# Side-chain swaps in a minibinder against a Kalanchoe helical protein

The target was the bifunctional inhibitor/plant lipid transfer protein/seed storage helical domain-containing protein of Kalanchoe fedtschenkoi.

Target sequence: MATQVVTLTLISCVLISIQTQEVAAQCEGQLGEVVNNCLPYINFEANPIDVPSEDCCEAFGSLDVTCACNYLTKYPKSYGNVSRKNFVYAAVDCDRAPRHGNLCGIKY

Starting binder sequence: GEDDENRVNFAKRLAKKVMRDYRKENGDKAPKKELKEAAEEAIKEYLDDSDEEFRKLSKDNYKEMVDELADEMV

Backbone model:
């Protein structure tokens, strides 16, 4: 009993650690707020000449954009309606990236 | 191509945002001329930092674009 309980406990801790580390992003909460406020501009069907609202740009204000890019690249299904391209354009529109560059693999 | 279209669309969003911000700072009654001038200045800075691939967005074309966008903003 004690040997099997210890073995199962160790395996469970490893499995729990693996599952909890699948989403290793310091910016996850801030990214969620950006998605909530910016979805009309960053979804795949967004109107390409719509300017992000002030609420959207405020949410971008504290976002670590590099962290968010890595998360969206590694876990695209977590935000399946978010276009990486439109996310980058919104970040640029909100002054969170230079107006020319390469971000998230998107040249702009 | 697509890169040119994306950059033209960015220039349109830049102009619209600059004009929106100008009105917010200077009042809803700011003259359209001042909105257009602010947007044109921002677009010029953008073009000066761009490579030559922005053939669709020439100096004359962006002024016409800004005029149209300013009329749409009311």
């Amino acid at each position: 009993m004690a040997t099997q309980v210890v073995t199962l406990t160790l395996i469970s801790c490893v499995l729990i650690s693996i599952q909890t580390q699948e989403v290793a992003a310091q910016c996850e909460g801030q990214l969620g707020e950006v998605v909530n406020n910016c979805l009309p501009y960053i979804n795949f069907e967004a109107n390409p000449i719509d300017v992000p609202s002030e609420d959207c740009c405020e949410a971008f204000g504290s976002l670590d954009v590099t962290c968010a890019c890595n998360y969206l690249t590694k876990y695209p299904k977590s935000y399946g309606n978010v276009s990486r391209k439109n996310f980058v354009y919104a970040a640029v529109d909100c002054d969170r990236a230079p107006r020319h560059g390469n971000l998230c693999g998107i040249k702009y | 191509g697509e890169d040119d279209e994306n950059r033209v669309n960015f220039a349109k969003r830049l102009a619209k945002k600059v004009m929106r911000d100008y009105r917010k700072e200077n009042g809803d009654k700011a003259p359209k001329k001042e909105l257009k001038e602010a947007a044109e200045e921002a677009i010029k800075e953008y073009l000066d930092d761009s490579d030559e691939e922005f053939r669709k967005l020439s100096k004359d074309n962006y002024k016409e674009m800004v005029d149209e966008l300013a009329d749409e903003m009311v």

All structures and binding changes described here were computed, not measured.

## Design 1: R20K

R20, in the binder's first helix, hydrogen-bonded to the backbone of target P52. In terms of predicted binding, R20K was a step backward from the parent, meaning the best design so far, here the starting binder.

Lysine found no lasting partner, and binder K24 stopped packing against target E54. Arginine's longer reach probably made the backbone bond possible.

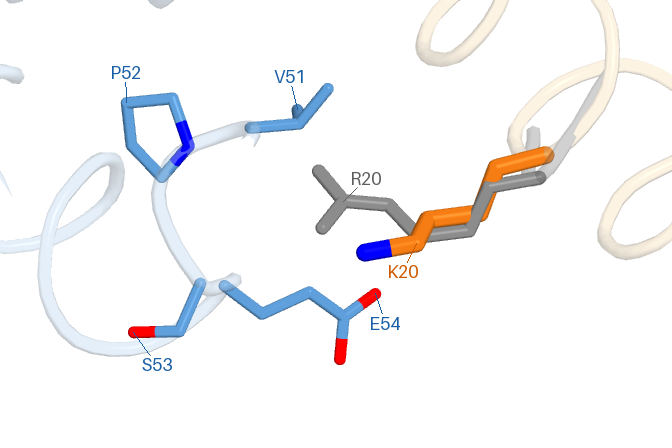
R20K beside target V51, P52 and E54, with the old side chain gray, the new one orange and target residues blue. Throughout, dashed lines are the polar contacts of just the one model drawn; the text follows the consensus of the predictions, so the two can differ.

## Design 2: N9L

Binder N9 lay against the target's loop residues P48 and I49. Once N9L was introduced, the design became a far weaker binder in the model.

Leucine kept only P48. Binder F10 exchanged target R99 for Y89 and Y108, while binder R13 lost packing against target P48 and D50. A nonpolar side chain here may have unsettled its neighbours' fit.

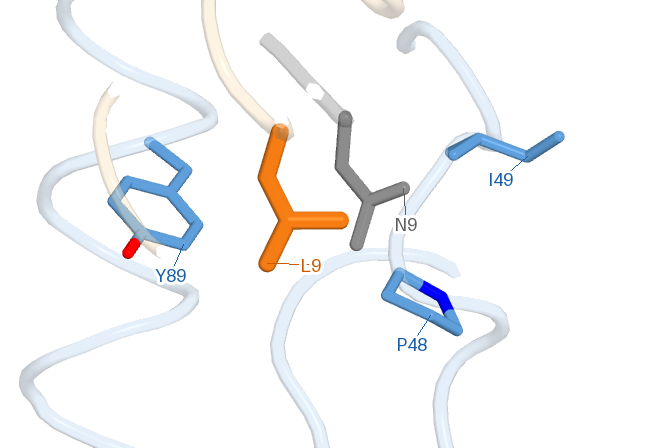
N9L with target P48, I49 and Y89.

## Design 3: R13Q

Binder R13 ran along target P48, I49 and D50, hydrogen-bonded to the P48 backbone and formed a salt bridge with target D93. In the R13Q variant, predicted recognition of the target was much poorer.

The complex could not be modelled reliably, leaving glutamine's contacts unknown. Being shorter and neutral, it presumably could not span the loop and the acidic side chain as arginine had.

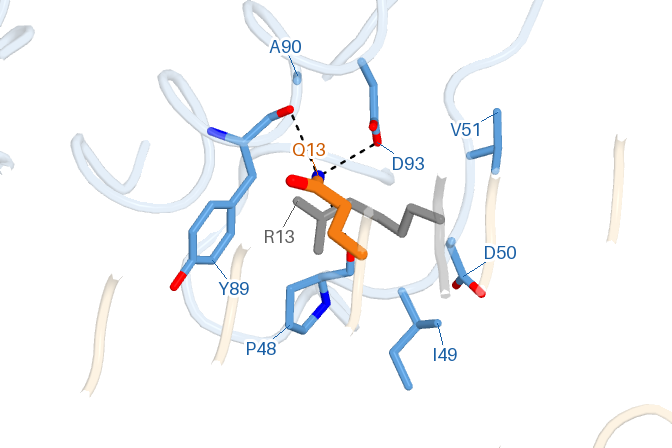
R13Q with target P48, I49, D50 and D93.

## Design 4: R13F

Phenylalanine replaced the same binder arginine, which linked the target's P48 backbone to D93. Following R13F, the modelled complex showed severely impaired binding.

The ring rested on target V92 and D93, and the binder shifted, rearranging its contacts around target Y89. Aromatic packing apparently could not repay the lost hydrogen bond and salt bridge.

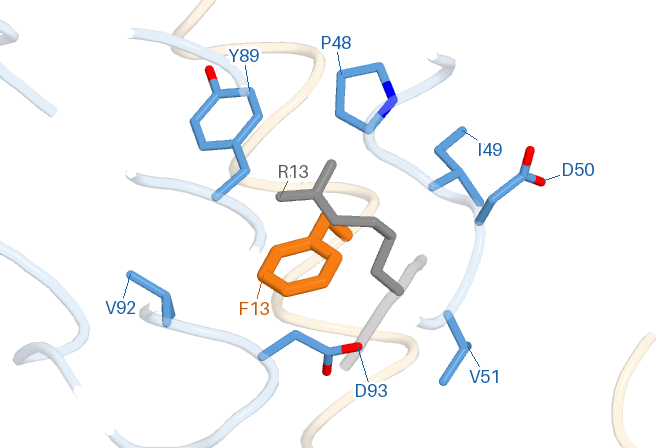
R13F with target P48, Y89, V92 and D93.

## Design 5: R20F

This swap put a ring where binder R20 had bonded to the backbone of target P52. Once R20F was introduced, the computed interaction weakened sharply.

No trustworthy placement emerged for this variant. Together with the lysine result, the loss suggested a need for arginine's long hydrogen-bonding side chain.

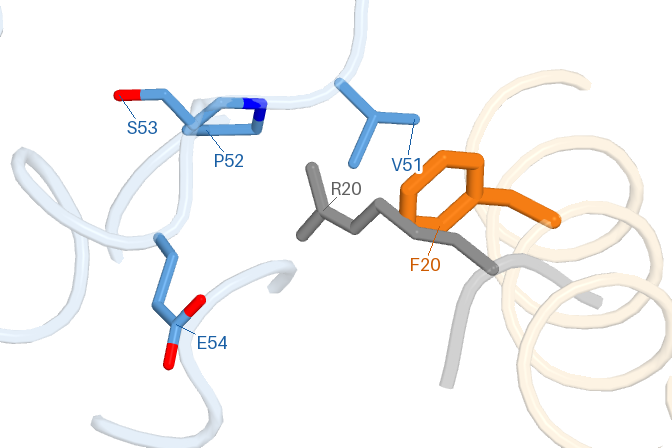
R20F with target V51, P52 and E54.

## Design 6: D51P

D51, in the loop after the binder's second helix, had no persistent contact with the target. For predicted binding, D51P was an improvement over the starting binder, and this design became the parent.

Proline only grazed target H100, hardly enough to explain the gain. It may have stiffened the loop, or the removal of a negative charge may have helped.

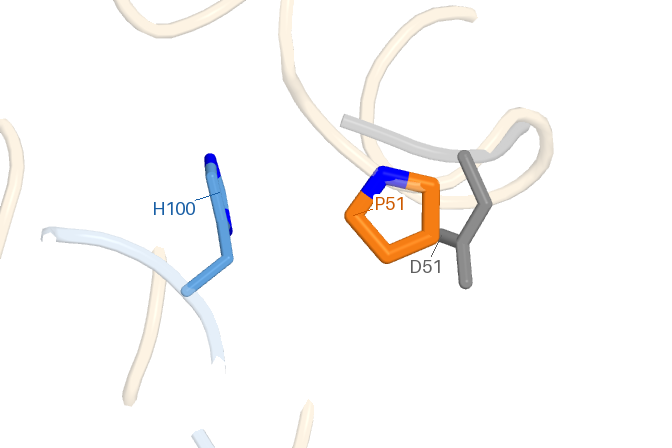
D51P near target H100.

## Design 7: R13L

Leucine took the place of binder R13, the partner of the target's P48 backbone and D93 carboxylate. With R13L introduced, the design was predicted to be a much weaker binder.

Leucine touched target I49, V51, Y89 and D93, and binder D3, N6 and R7 gained contacts along target K107 and Y108. Even these additions seemed a poor substitute for arginine's polar bonds.

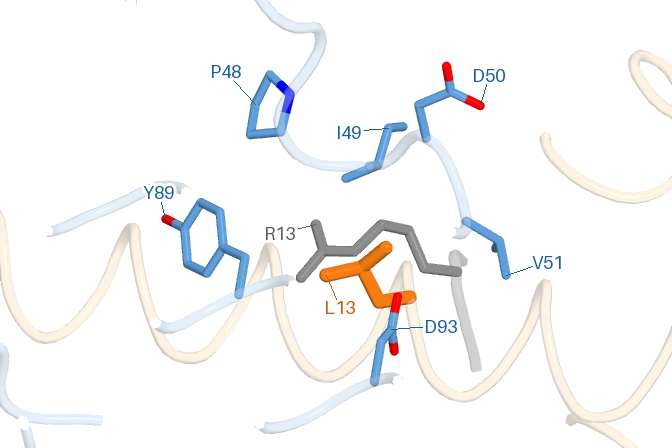
R13L with target I49, V51, Y89 and D93.

## Design 8: K17R and D67E

Binder K17 lay against target V51 and D93 and paired with D95, whereas binder D67, in the fourth helix, had no regular partner on the target. In the K17R/D67E variant, modelled recognition was far poorer.

R17 lost the lysine's contacts and sat near the positive charge of target R99, while binder E67 remained uninvolved. Repulsion in place of a salt bridge was the likely cause, although neither swap was tested alone.

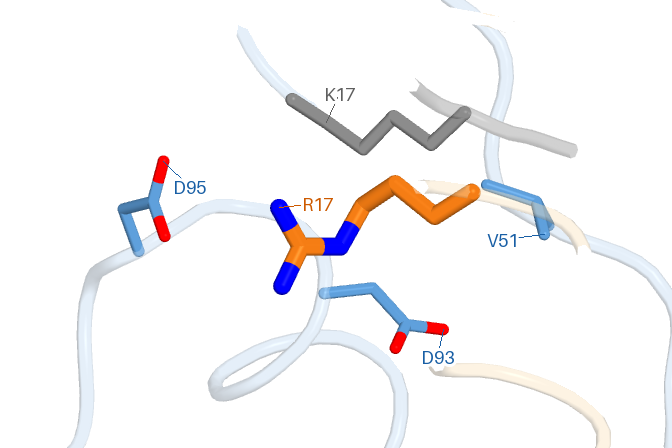
K17R with target V51, D93 and D95.

## Design 9: D49F

D49, at the end of the binder's second helix, just brushed target H100. Following D49F, the complex showed impaired binding in the prediction.

Phenylalanine made fuller contact with H100, so the contacts did not explain the loss. A charged residue may simply have suited this peripheral site better.

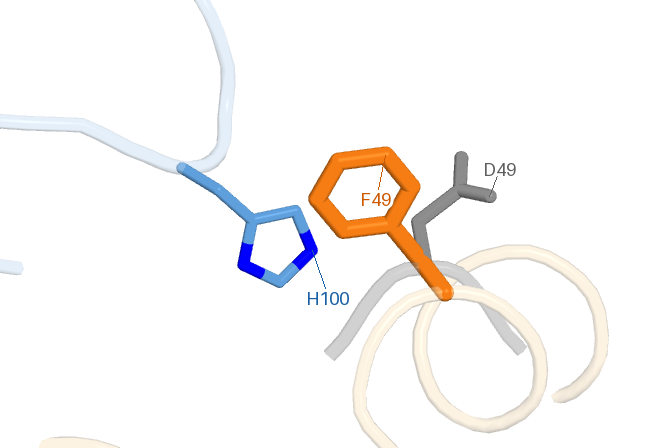
D49F beside target H100.

## Design 10: K12E and R13L

Binder K12 leaned on target I49, next to binder R13 with its bonds to target P48 and D93. Once K12E and R13L were introduced, the predicted interaction weakened greatly.

E12 still touched target I49, while L13 met I49 and Y89 without any polar bond. R13L alone had already been very costly, so the effect of reversing the charge at position 12 remained unknown.

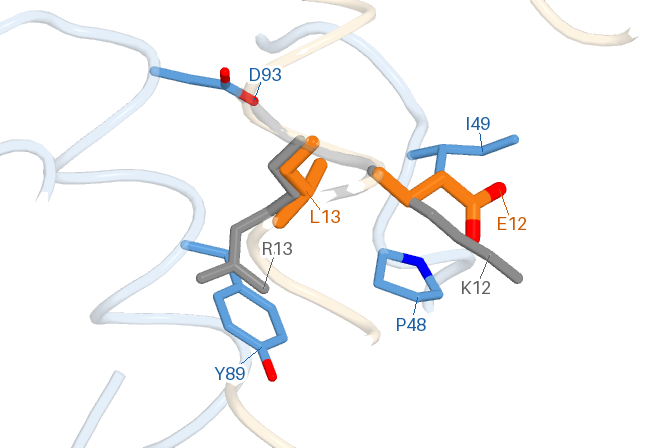
R13L and K12E with target P48, I49, Y89 and D93, the old binder superimposed on the new pose.

## Design 11: N6I and F10L

Binder N6 touched and hydrogen-bonded to target Y89, and one helical turn later F10 rested on target V92 and R99. In terms of computed binding, N6I with F10L was an improvement over the parent, and both swaps were carried forward alongside D51P.

I6 nestled against target K85, Y89 and Y108, and L10 against Y89, V92 and Y108. Binder N9 took over hydrogen bonding to Y89, while binder R13 gave up some loop packing and gained a bond to the target's D50 backbone. The aliphatic pair probably fitted this tyrosine-rich surface better, but the credit could not be divided between them.

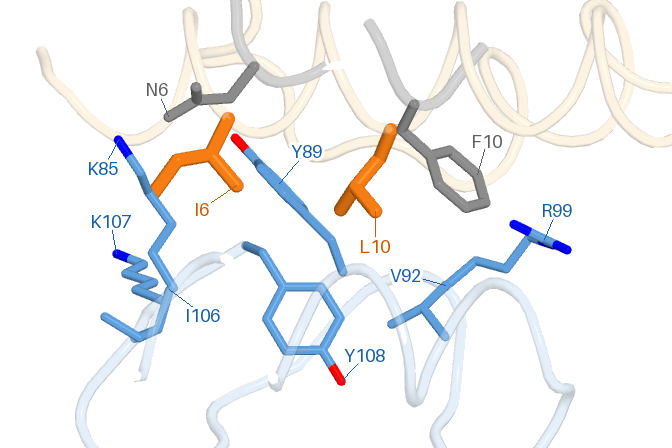
F10L and N6I with target K85, Y89, V92 and Y108.

## Design 12: Y46F and D49F

In the binder's second helix, Y46 lay against target R99 and H100 and bonded to H100 through its backbone, while D49 skimmed H100. Once Y46F and D49F were introduced, the design was expected to bind far more weakly.

F46 kept a backbone bond to H100 and contacted target V92, P98, R99 and Y108, but F49 found no stable partner. Binder N9 and K16 lost their hold on target I49, and binder L14 left target R99. Since D49F had been unfavorable before, the missing tyrosine hydroxyl could not be singled out.

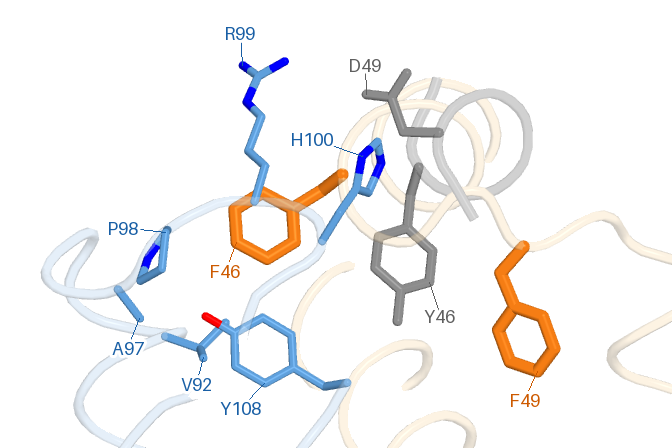
Y46F and D49F with target V92, R99, H100 and Y108.

## Design 13: D49F

Binder D49, still in glancing contact with target H100, was swapped alone in the parent that now carried I6 and L10. In this D49F variant, predicted recognition was much poorer.

The ring made no lasting contact, and binder N9 and L14 again lost target I49 and R99, respectively. The harm therefore appeared indirect, and this swap could have accounted for much of the preceding design's loss.

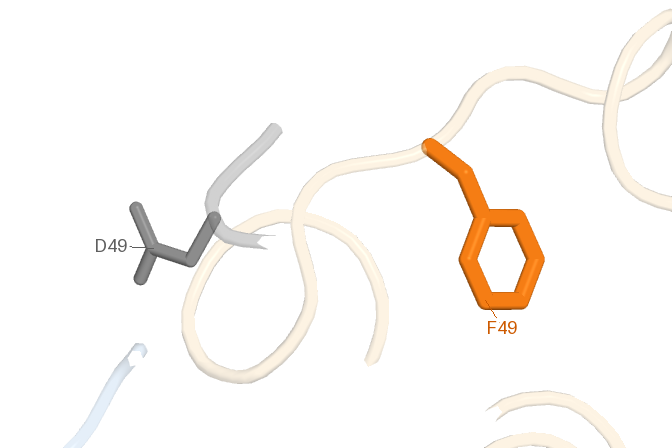
D49F with the old binder overlaid on the new pose and no target residue near enough to draw.

## Design 14: A11Q

Binder A11 sat in the first helix without engaging the target. Following A11Q, the modelled complex showed improved binding, and this design became the parent.

Glutamine did not engage the target either, and binder P51 lost its touch on target H100, so the contacts offered no explanation. An effect within the binder's own fold was possible.

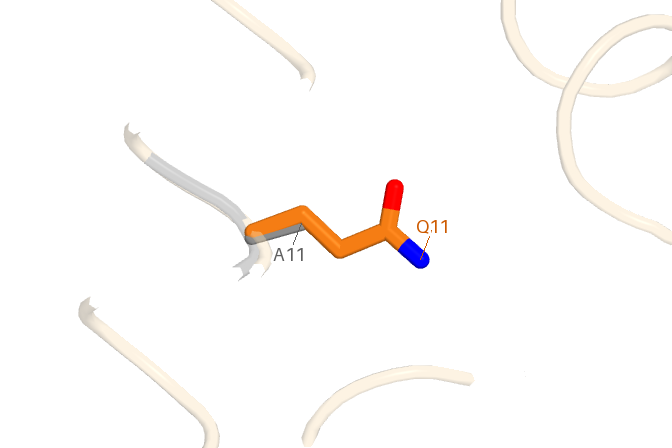
A11Q, with no target residue within drawing range.

## Design 15: L10D and R20Q

Binder L10 sat among target Y89, V92 and Y108, and binder R20 bonded to the backbone of target P52. Once L10D and R20Q were introduced, the computed interaction weakened drastically.

D10 scarcely reached Y89, Q20 touched target V51 without the backbone bond, and binder N9 lost its hydrogen bond to Y89. Placing a carboxylate against a hydrophobic patch and shortening residue 20 could each have contributed.

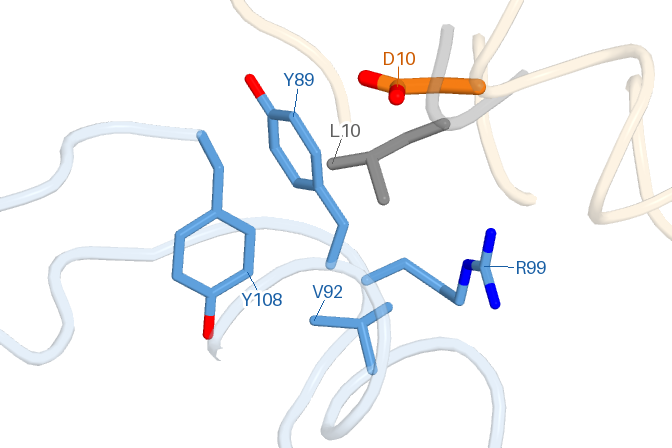
L10D with target Y89, V92 and Y108.

## Design 16: R13F and L69F

Binder R13 now bonded to the backbones of target P48 and D50 and paired with D93, while L69, in the binder's fourth helix, grazed target I49. For predicted binding, R13F with L69F was a large step backward from the parent.

F13 lay against target I49, V51, P52 and D93, and F69 remained as marginal as the leucine. The loss of arginine's polar bonds was the likelier cause, given the earlier result for R13F alone.

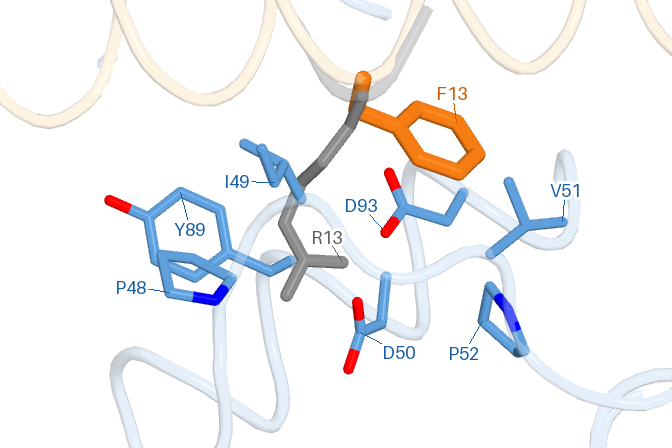
R13F with target I49, V51, P52 and D93.

## Design 17: K16L

Binder K16 donated a hydrogen bond to the backbone of target I49. With K16L introduced, the modelled binder became neither appreciably tighter nor weaker, and the parent was retained.

Leucine packed against I49 instead, while binder N9 lost contact with that residue. Nonpolar contact seemed roughly to offset what was given up.

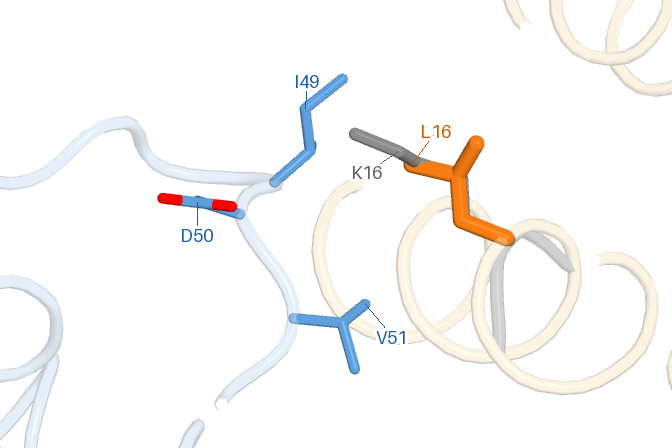
K16L with target I49, D50 and V51.

## The final design and the target's preferences

The best binder was design 14, which carried N6I, F10L, A11Q and D51P. It was predicted to bind far better than the start, with a confidently modelled interface.

Final sequence: GEDDEIRVNLQKRLAKKVMRDYRKENGDKAPKKELKEAAEEAIKEYLDDSPEEFRKLSKDNYKEMVDELADEMV

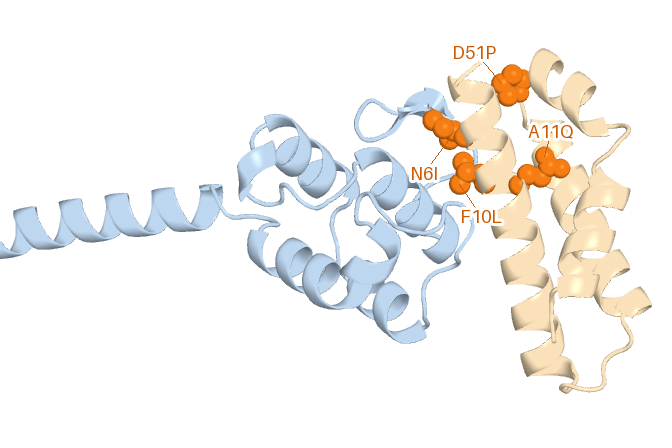
The final complex, with the target pale blue, the binder pale orange and side chains changed from the start as orange spheres.

The predictions favored a binder whose first helix carried most of the interface, with a hydrophobic patch followed by a run of basic residues. In the patch, binder I6 and L10 were preferred as a pair against the target surface around Y89, V92 and Y108, with N9 hydrogen-bonding to Y89. Further along, arginine beat every replacement tried at binder position 13, where it joined the target's loop backbone to D93, and at position 20, where it reached the backbone of target P52. Binder K17 and K24 paired with target D95 and E54, while binder position 16 accepted lysine or leucine.

From the second helix, binder Y46 met target R99 and H100. Proline at binder position 51 and glutamine at 11 were also favored, despite little or no contact with the target.

The predictions argued against replacing binder R13 or R20, and against leucine at 9 or phenylalanine at 49, even where new packing appeared. Aspartate at 10 and arginine at 17 also looked best avoided, though each was seen only alongside another swap.